# Mutating a nanobody against a YlxR domain-containing protein

The target is a YlxR domain-containing protein from Nocardioidaceae.

Target sequence: MVVRTCVGCRQRAEATSLVRVVAEQGTQQWVAVPDPRRSLPGRGAHLHPEARCLDLAVRRKALGRALRVEGPLDLGRLTAWIAGQAGSTGSSTSQNSTNQHR

Starting nanobody, numbered sequentially rather than by an antibody scheme: QVQLVESGGGLAQAGGSLRLSCAASGRTSSTYASAWFRQPPGKEREFVAAGDSSGDDPYYADSVKGRFTISRDNAKNTVYLQMNSLKPEDTAVYYCAAATESPTGGIKLLQYWGQGTQVTVSS

Co-folded model of the target and the binder:
Amino acid sequence: MVVRTCVGCRQRAEATSLVRVVAEQGTQQWVAVPDPRRSLPGRGAHLHPEARCLDLAVRRKALGRALRVEGPLDLGRLTAWIAGQAGSTGSSTSQNSTNQHR
Amino acid sequence: QVQLVESGGGLAQAGGSLRLSCAASGRTSSTYASAWFRQPPGKEREFVAAGDSSGDDPYYADSVKGRFTISRDNAKNTVYLQMNSLKPEDTAVYYCAAATESPTGGIKLLQYWGQGTQVTVSS
Repeated sequence: MVVRTCVGCRQRAEATSLVRVVAEQGTQQWVAVPDPRRSLPGRGAHLHPEARCLDLAVRRKALGRALRVEGPLDLGRLTAWIAGQAGSTGSSTSQNSTNQHR
Repeated sequence: QVQLVESGGGLAQAGGSLRLSCAASGRTSSTYASAWFRQPPGKEREFVAAGDSSGDDPYYADSVKGRFTISRDNAKNTVYLQMNSLKPEDTAVYYCAAATESPTGGIKLLQYWGQGTQVTVSS
């Protein structure tokens, strides 16, 4: 069992419940890229794939720090990926910490 | 802050195509990502597609992969959903939503939603 710390909420969790995020060089700036298969090279950070944890990680500047990125970090791809994970319907989940919006 | 308006819905035959548009206005420079959701009759709203302003690596629900394509025209602040090979199961109200920067510098995932556009696919 591999345990990692979510850079958003700072809770320890099984690595399988987190998404690994890496930085890739983009055209204008670095890009935070989701790495759900843990196959991409480079320094990684781990995050619950939830709106709350993304928001916390961004507000705390934790993604840039964990990925050792100076300057702007493009969050669009990671945000779109998390939207696909968190926004699915048909769930009867009560919006626990995993699915809590805002 | 951001207003989203969907258009392009309507009636299509199975196997046909439609292209939905989501025009954004207001403080659009704060938008990080856009998504399409749909609510079929009598069912909960479900995810369809999401992408960012670059258009790289969009994400799709399994039920629409290979048939639907999300795209954008940044000059017009408009996101599109090209729907090909339509099936009766695609009948739903389609909504666009946006993820934006919060006033405190974080991200509010899918904070803004449009009013929806009806898509009906007959067999």

All structures and binding effects described here are computed predictions, not measurements.

## Round 1: D57S and P58T

Combining D57S and P58T in CDR2 gives a much better predicted binder. S57 replaces aspartate's salt bridge to target R77 with a hydrogen bond and still packs against it, while position 58 makes no lasting contact either way. Elsewhere, framework F47 gains contact with target A83, binder L110 loses it, and binder D52 no longer sits near the like charge of target D74. Easing that repulsion may help, though neither mutation can be credited alone. The pair becomes the baseline.

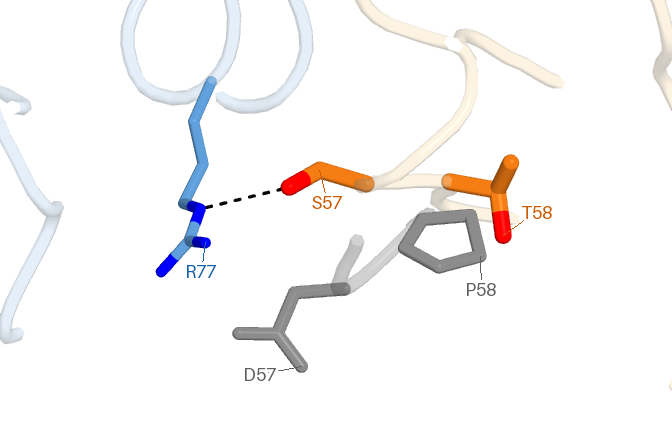
D57S and P58T beside target R77, with old side chains in gray, new ones in orange and target residues in blue. In every panel, a dashed line is a polar contact in that particular model; the text goes by what most predictions agree on, which may be fewer bonds.

## Round 2: G51N and G106D

G51N in CDR2 with G106D in CDR3 is expected to hurt badly. N51 only grazes target A80, as glycine did, and D106 loses glycine's light touch on target D55, V58 and R59. The nanobody shifts, costing its I107 the packing on target L54 and V58 and a backbone hydrogen bond to D55. Either glycine may provide room or flexibility that the fit needs.

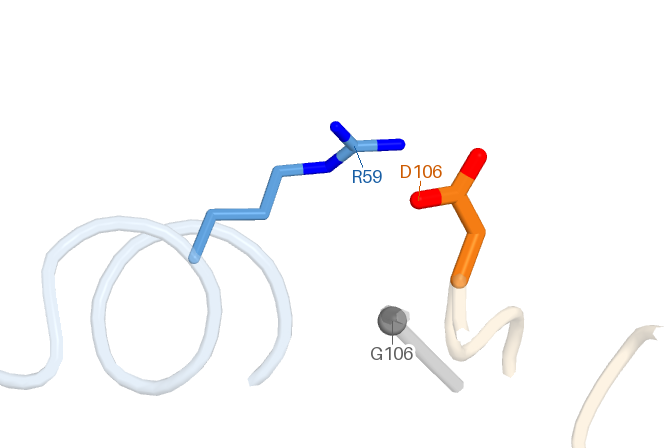
G106D near target R59, with the old binder superimposed on the new pose.

## Round 3: Y59I

Y59I alone, in CDR2, makes a far poorer predicted binder. Tyrosine lies against target A80 and W81, whereas isoleucine reaches only W81. The broad ring probably covers this helical surface better than a short, branched chain.

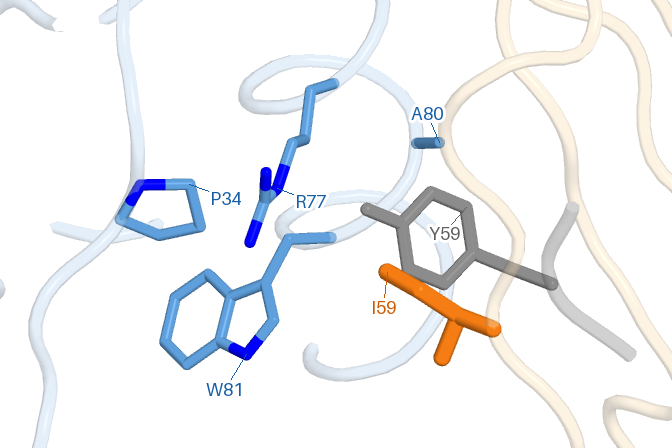
Y59I with target P34, R77, A80 and W81.

## Round 4: D52S and I107V

The predictions count against D52S in CDR2 with I107V in CDR3. S52 preserves the packing on target G76. V107 keeps target L54, V58 and the backbone bond to D55, but loses L75. Valine is one carbon shorter and may underfill this hydrophobic patch, although serine could share the blame.

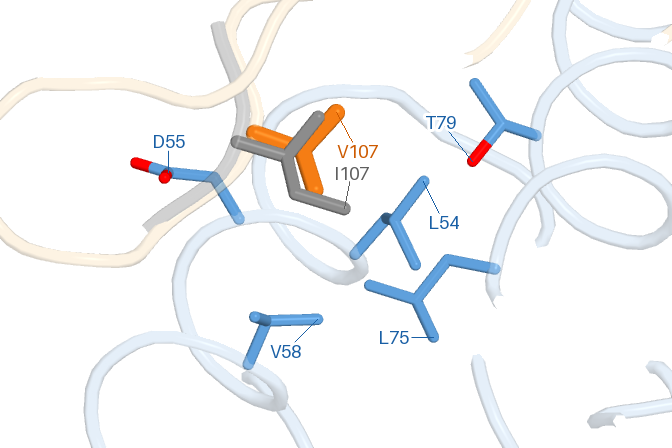
I107V among target L54, D55, V58, L75 and T79.

## Round 5: S57E and Y59W

Together, S57E and Y59W are expected to hurt considerably. E57 forms a salt bridge with target R77 in place of serine's hydrogen bond and packing. W59 keeps target A80 but exchanges W81 for R77. Pairing opposite charges is not enough to rescue this combination.

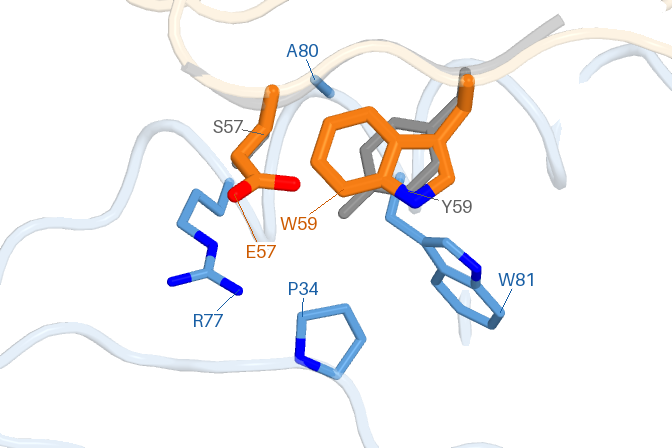
S57E and Y59W near target R77, A80 and W81.

## Round 6: S57G and Y59W

With S57G accompanying Y59W, the nanobody is a poorer predicted binder than the baseline. G57 has no hydroxyl to offer target R77 and hardly meets it. The pose moves, W59 packs on target R77, A80 and W81, and binder D52 forms a salt bridge with R77. Despite these gains the design declines, though less than in round 5, so beside W59 glycine appears less costly than glutamate.

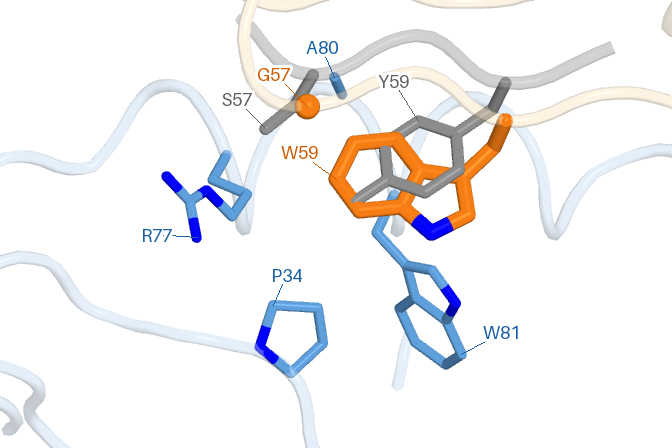
S57G and Y59W with target P34, R77, A80 and W81.

## Round 7: G51R and D52E

A much poorer predicted binder results from G51R and D52E. In the baseline, G51 brushes target A80 and D52 rests on target G76. The variant cannot be placed reliably, so its contacts are unknown, but longer charged chains may crowd this part of CDR2.

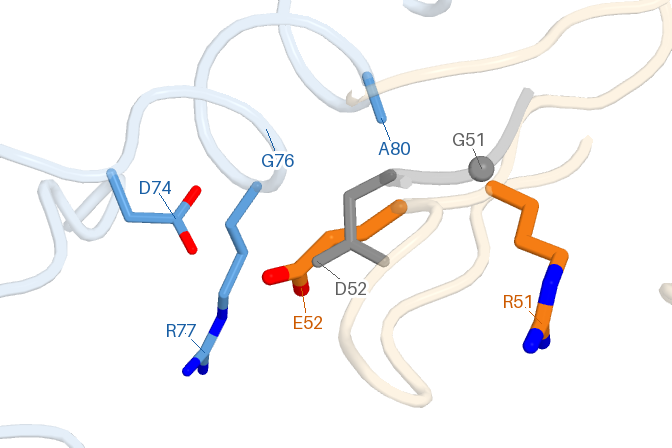
G51R and D52E with target D74, G76, R77 and A80.

## Round 8: G105S and I107V

The CDR3 mutations G105S and I107V are expected to hurt substantially. G105 skims target V58 and R59, and S105 only R59. In a shifted pose, V107 keeps its backbone bond to target D55 but loses the packing on L54, V58 and L75, while binder K108 loses a salt bridge to D55. The hydrogen bond alone seems insufficient to hold the loop in place.

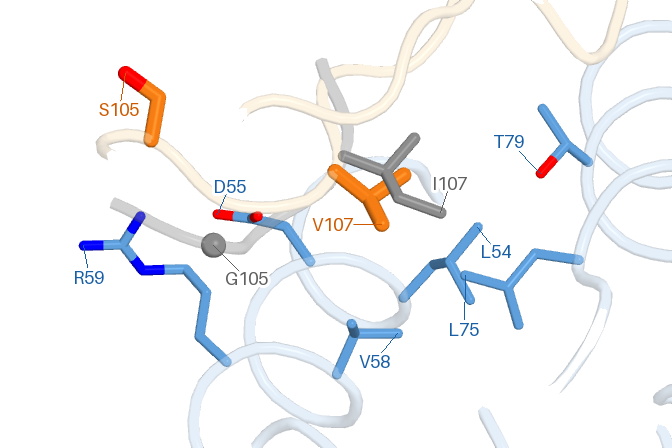
G105S and I107V near target L54, D55, V58, R59 and L75.

## Round 9: G51M and I107L

Introducing G51M and I107L yields a far poorer predicted binder. M51 adds bulk but still scarcely touches target A80. The nanobody moves, and L107 retains only target V58, giving up L54, L75 and the bond to D55. Leucine branches differently from isoleucine and may fit less well, but M51 could also cause the movement.

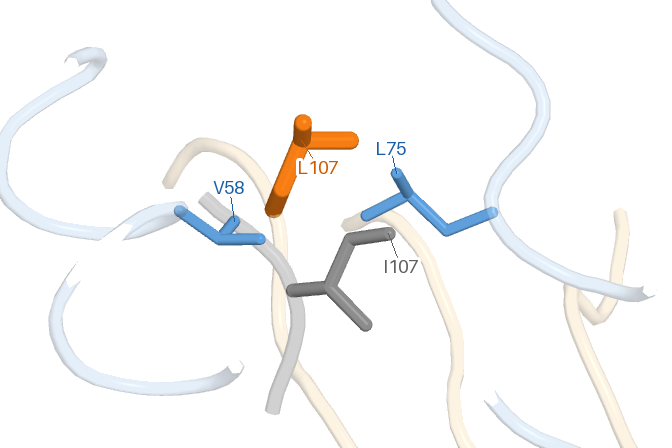
I107L beside target V58 and L75, with the old binder overlaid on the new pose.

## Round 10: G51L and D52Y

G51L with D52Y is expected to hurt severely. No dependable pose emerges to show what replaces the contacts of G51 with target A80 and D52 with target G76. These small target residues allow a close approach, which bulky side chains might obstruct.

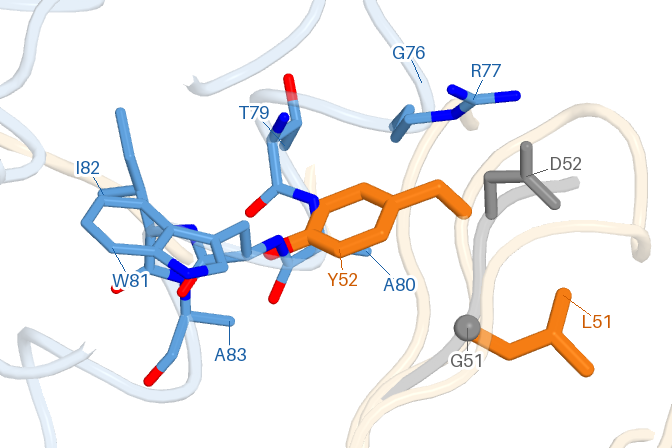
G51L and D52Y near target G76 and A80, with the variant superimposed on the earlier pose.

## Round 11: G51K and G106Y

Replacing two glycines, through G51K and G106Y, produces a much poorer predicted binder. G51 lightly touches target A80, and G106 target D55, V58 and R59, but the variant's placement is uncertain. As in round 2, added bulk or lost backbone freedom could be responsible.

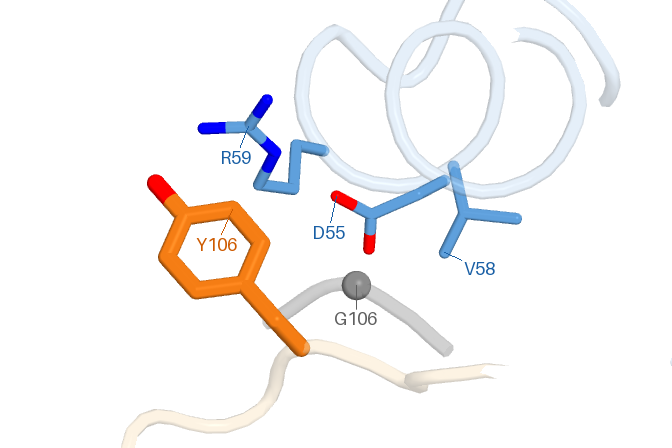
G106Y with target D55, V58 and R59.

## Round 12: Y32L

The single CDR1 mutation Y32L is expected to help. Tyrosine packs on target L75, while leucine only brushes L75, G76 and T79. Binder L110 regains target A83, but K108 loses its salt bridge to target D55 and L109 its contact with target I82. These contacts do not readily explain the improvement. L32 joins the baseline.

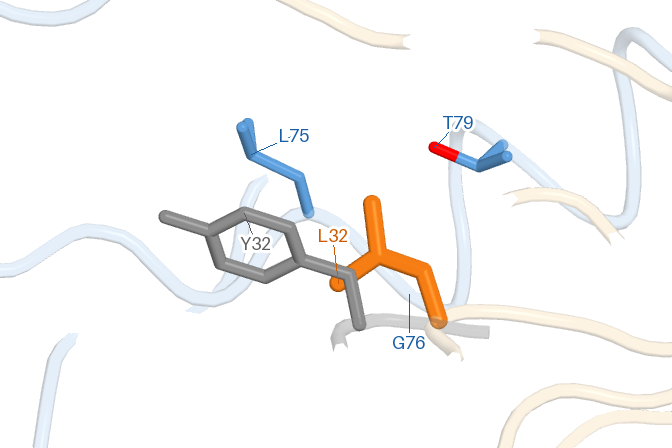
Y32L beside target L75, G76 and T79.

## Round 13: S57T and A99S

S57T in CDR2 and A99S in CDR3 give a better predicted binder. T57 keeps the hydrogen bond and packing with target R77, and position 99 remains at the fringe of target T79. Binder Y59 gains target R77 and L109 recovers target I82, while framework F37 loses target G87. Threonine's extra methyl group may improve local packing, but its effect cannot be separated from that of S99. Both mutations are carried forward.

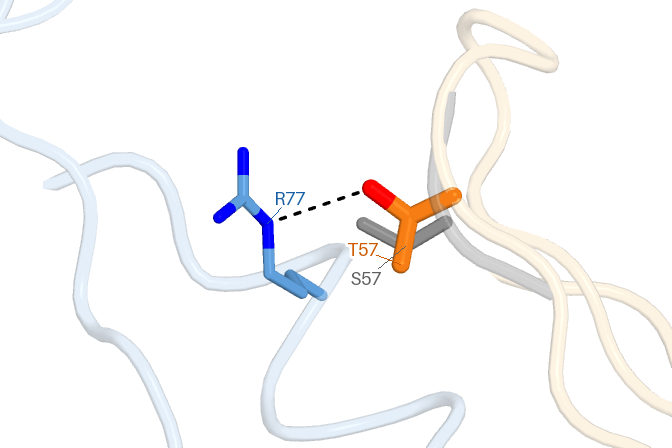
S57T next to target R77.

## Round 14: E101P and G106Q

In CDR3, E101P and G106Q are expected to hurt greatly. Beforehand, E101 just reaches target L75, and G106 skirts target D55, V58 and R59. Afterward the binding geometry is unresolved. Adding proline and removing glycine both restrict a backbone, so the loop may struggle to adopt its shape.

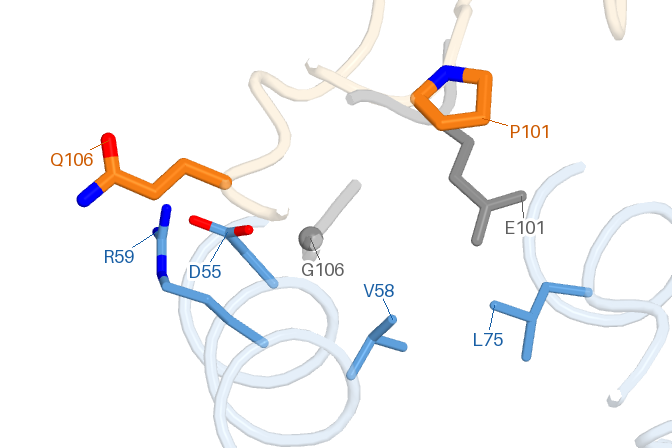
E101P and G106Q with target D55, V58, R59 and L75, the variant overlaid on the earlier pose.

## Round 15: Y59H and I107V

With Y59H and I107V, the design is a far poorer predicted binder and has no trustworthy pose. Y59 normally covers target R77, A80 and W81, and I107 covers target L54, V58 and L75. Shrinking both side chains plausibly weakens the two patches at once.

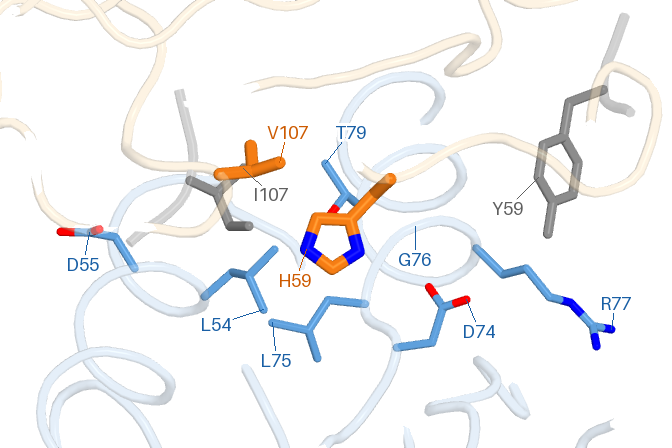
Y59H and I107V with target residues including L54, D55, L75 and R77.

## Round 16: L32Y and T57W

Pairing L32Y with T57W is expected to hurt markedly. The restored Y32 holds no contact, losing leucine's light touch on target L75, G76 and T79. W57 spreads over target R77, A80 and W81 but forfeits the hydrogen bond. The pose shifts and binder Y59 loses R77 and A80, suggesting that tryptophan competes with it for the same surface.

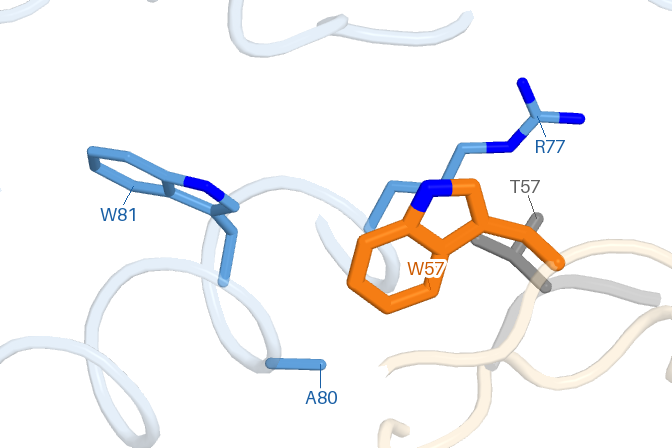
T57W beside target R77, A80 and W81.

## Round 17: S54K

S54K in CDR2 leaves predicted binding essentially unchanged. Serine has no stable contact, whereas lysine forms a salt bridge with target D74. However, binder F47 loses target A83 and Y59 loses target R77, which may cancel the benefit. The baseline keeps S54.

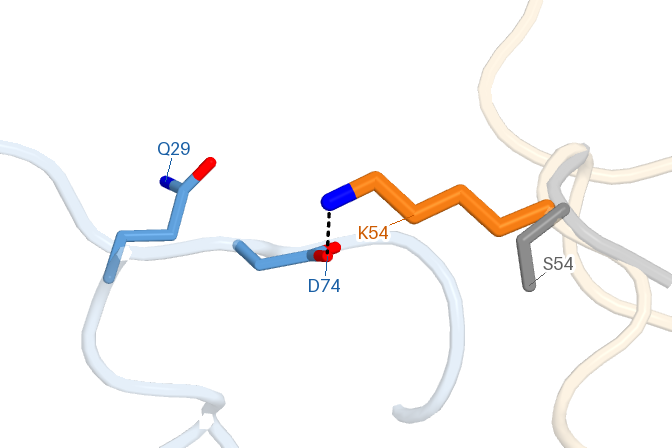
S54K with target Q29 and D74.

## Round 18: I107W and L110W

The CDR3 pair I107W and L110W makes a much poorer predicted binder. I107 fits against target L54, V58 and L75, and L110 against target A83, but the variant cannot be positioned with confidence. The large rings may be too bulky for these sites.

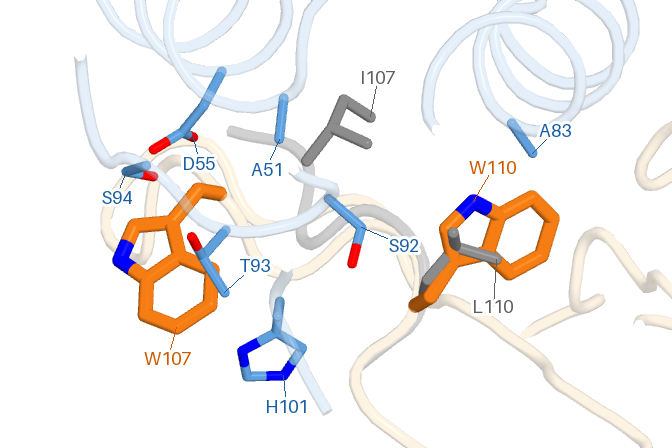
I107W and L110W with target residues including A51, D55 and A83, the variant superimposed on the earlier pose.

## The final design

The best design comes from round 13 and carries Y32L, D57T, P58T and A99S relative to the start. It is a far better predicted binder than the starting nanobody, with a confidently modelled interface.

Final sequence: QVQLVESGGGLAQAGGSLRLSCAASGRTSSTLASAWFRQPPGKEREFVAAGDSSGDTTYYADSVKGRFTISRDNAKNTVYLQMNSLKPEDTAVYYCAASTESPTGGIKLLQYWGQGTQVTVSS

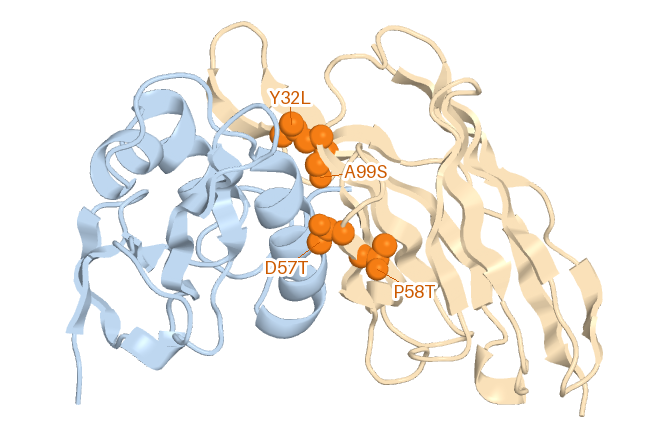
The final complex, with the target in pale blue, the binder in pale orange and side chains that differ from the start as orange spheres.

## What this target wants from a binder

The predictions favor close packing on two helical surfaces. On one, binder I107 meets target L54 and V58, reaches L75 on the other, and hydrogen-bonds through its backbone to D55. Isoleucine is preferred here: every variant with valine, leucine or tryptophan fares worse, though each includes another mutation.

Along the second surface, binder Y59 covers target R77, A80 and W81, and no replacement tried matches it. Position 57 appears to suit a small hydroxyl side chain, serine or threonine, bonded to target R77. Binder A33, A50 and D52 lie against target G76, T79 and A80, while hydrophobic F47, L109 and L110 gather around target A83. At position 32, leucine is favored over tyrosine.

The predictions discourage replacing binder G51 or G106, although neither is tested alone, and adding bulky rings at positions 57 or 107. They also give little reason to pursue salt bridges at the expense of packing, since new ones with target R77 or D74 bring no overall gain.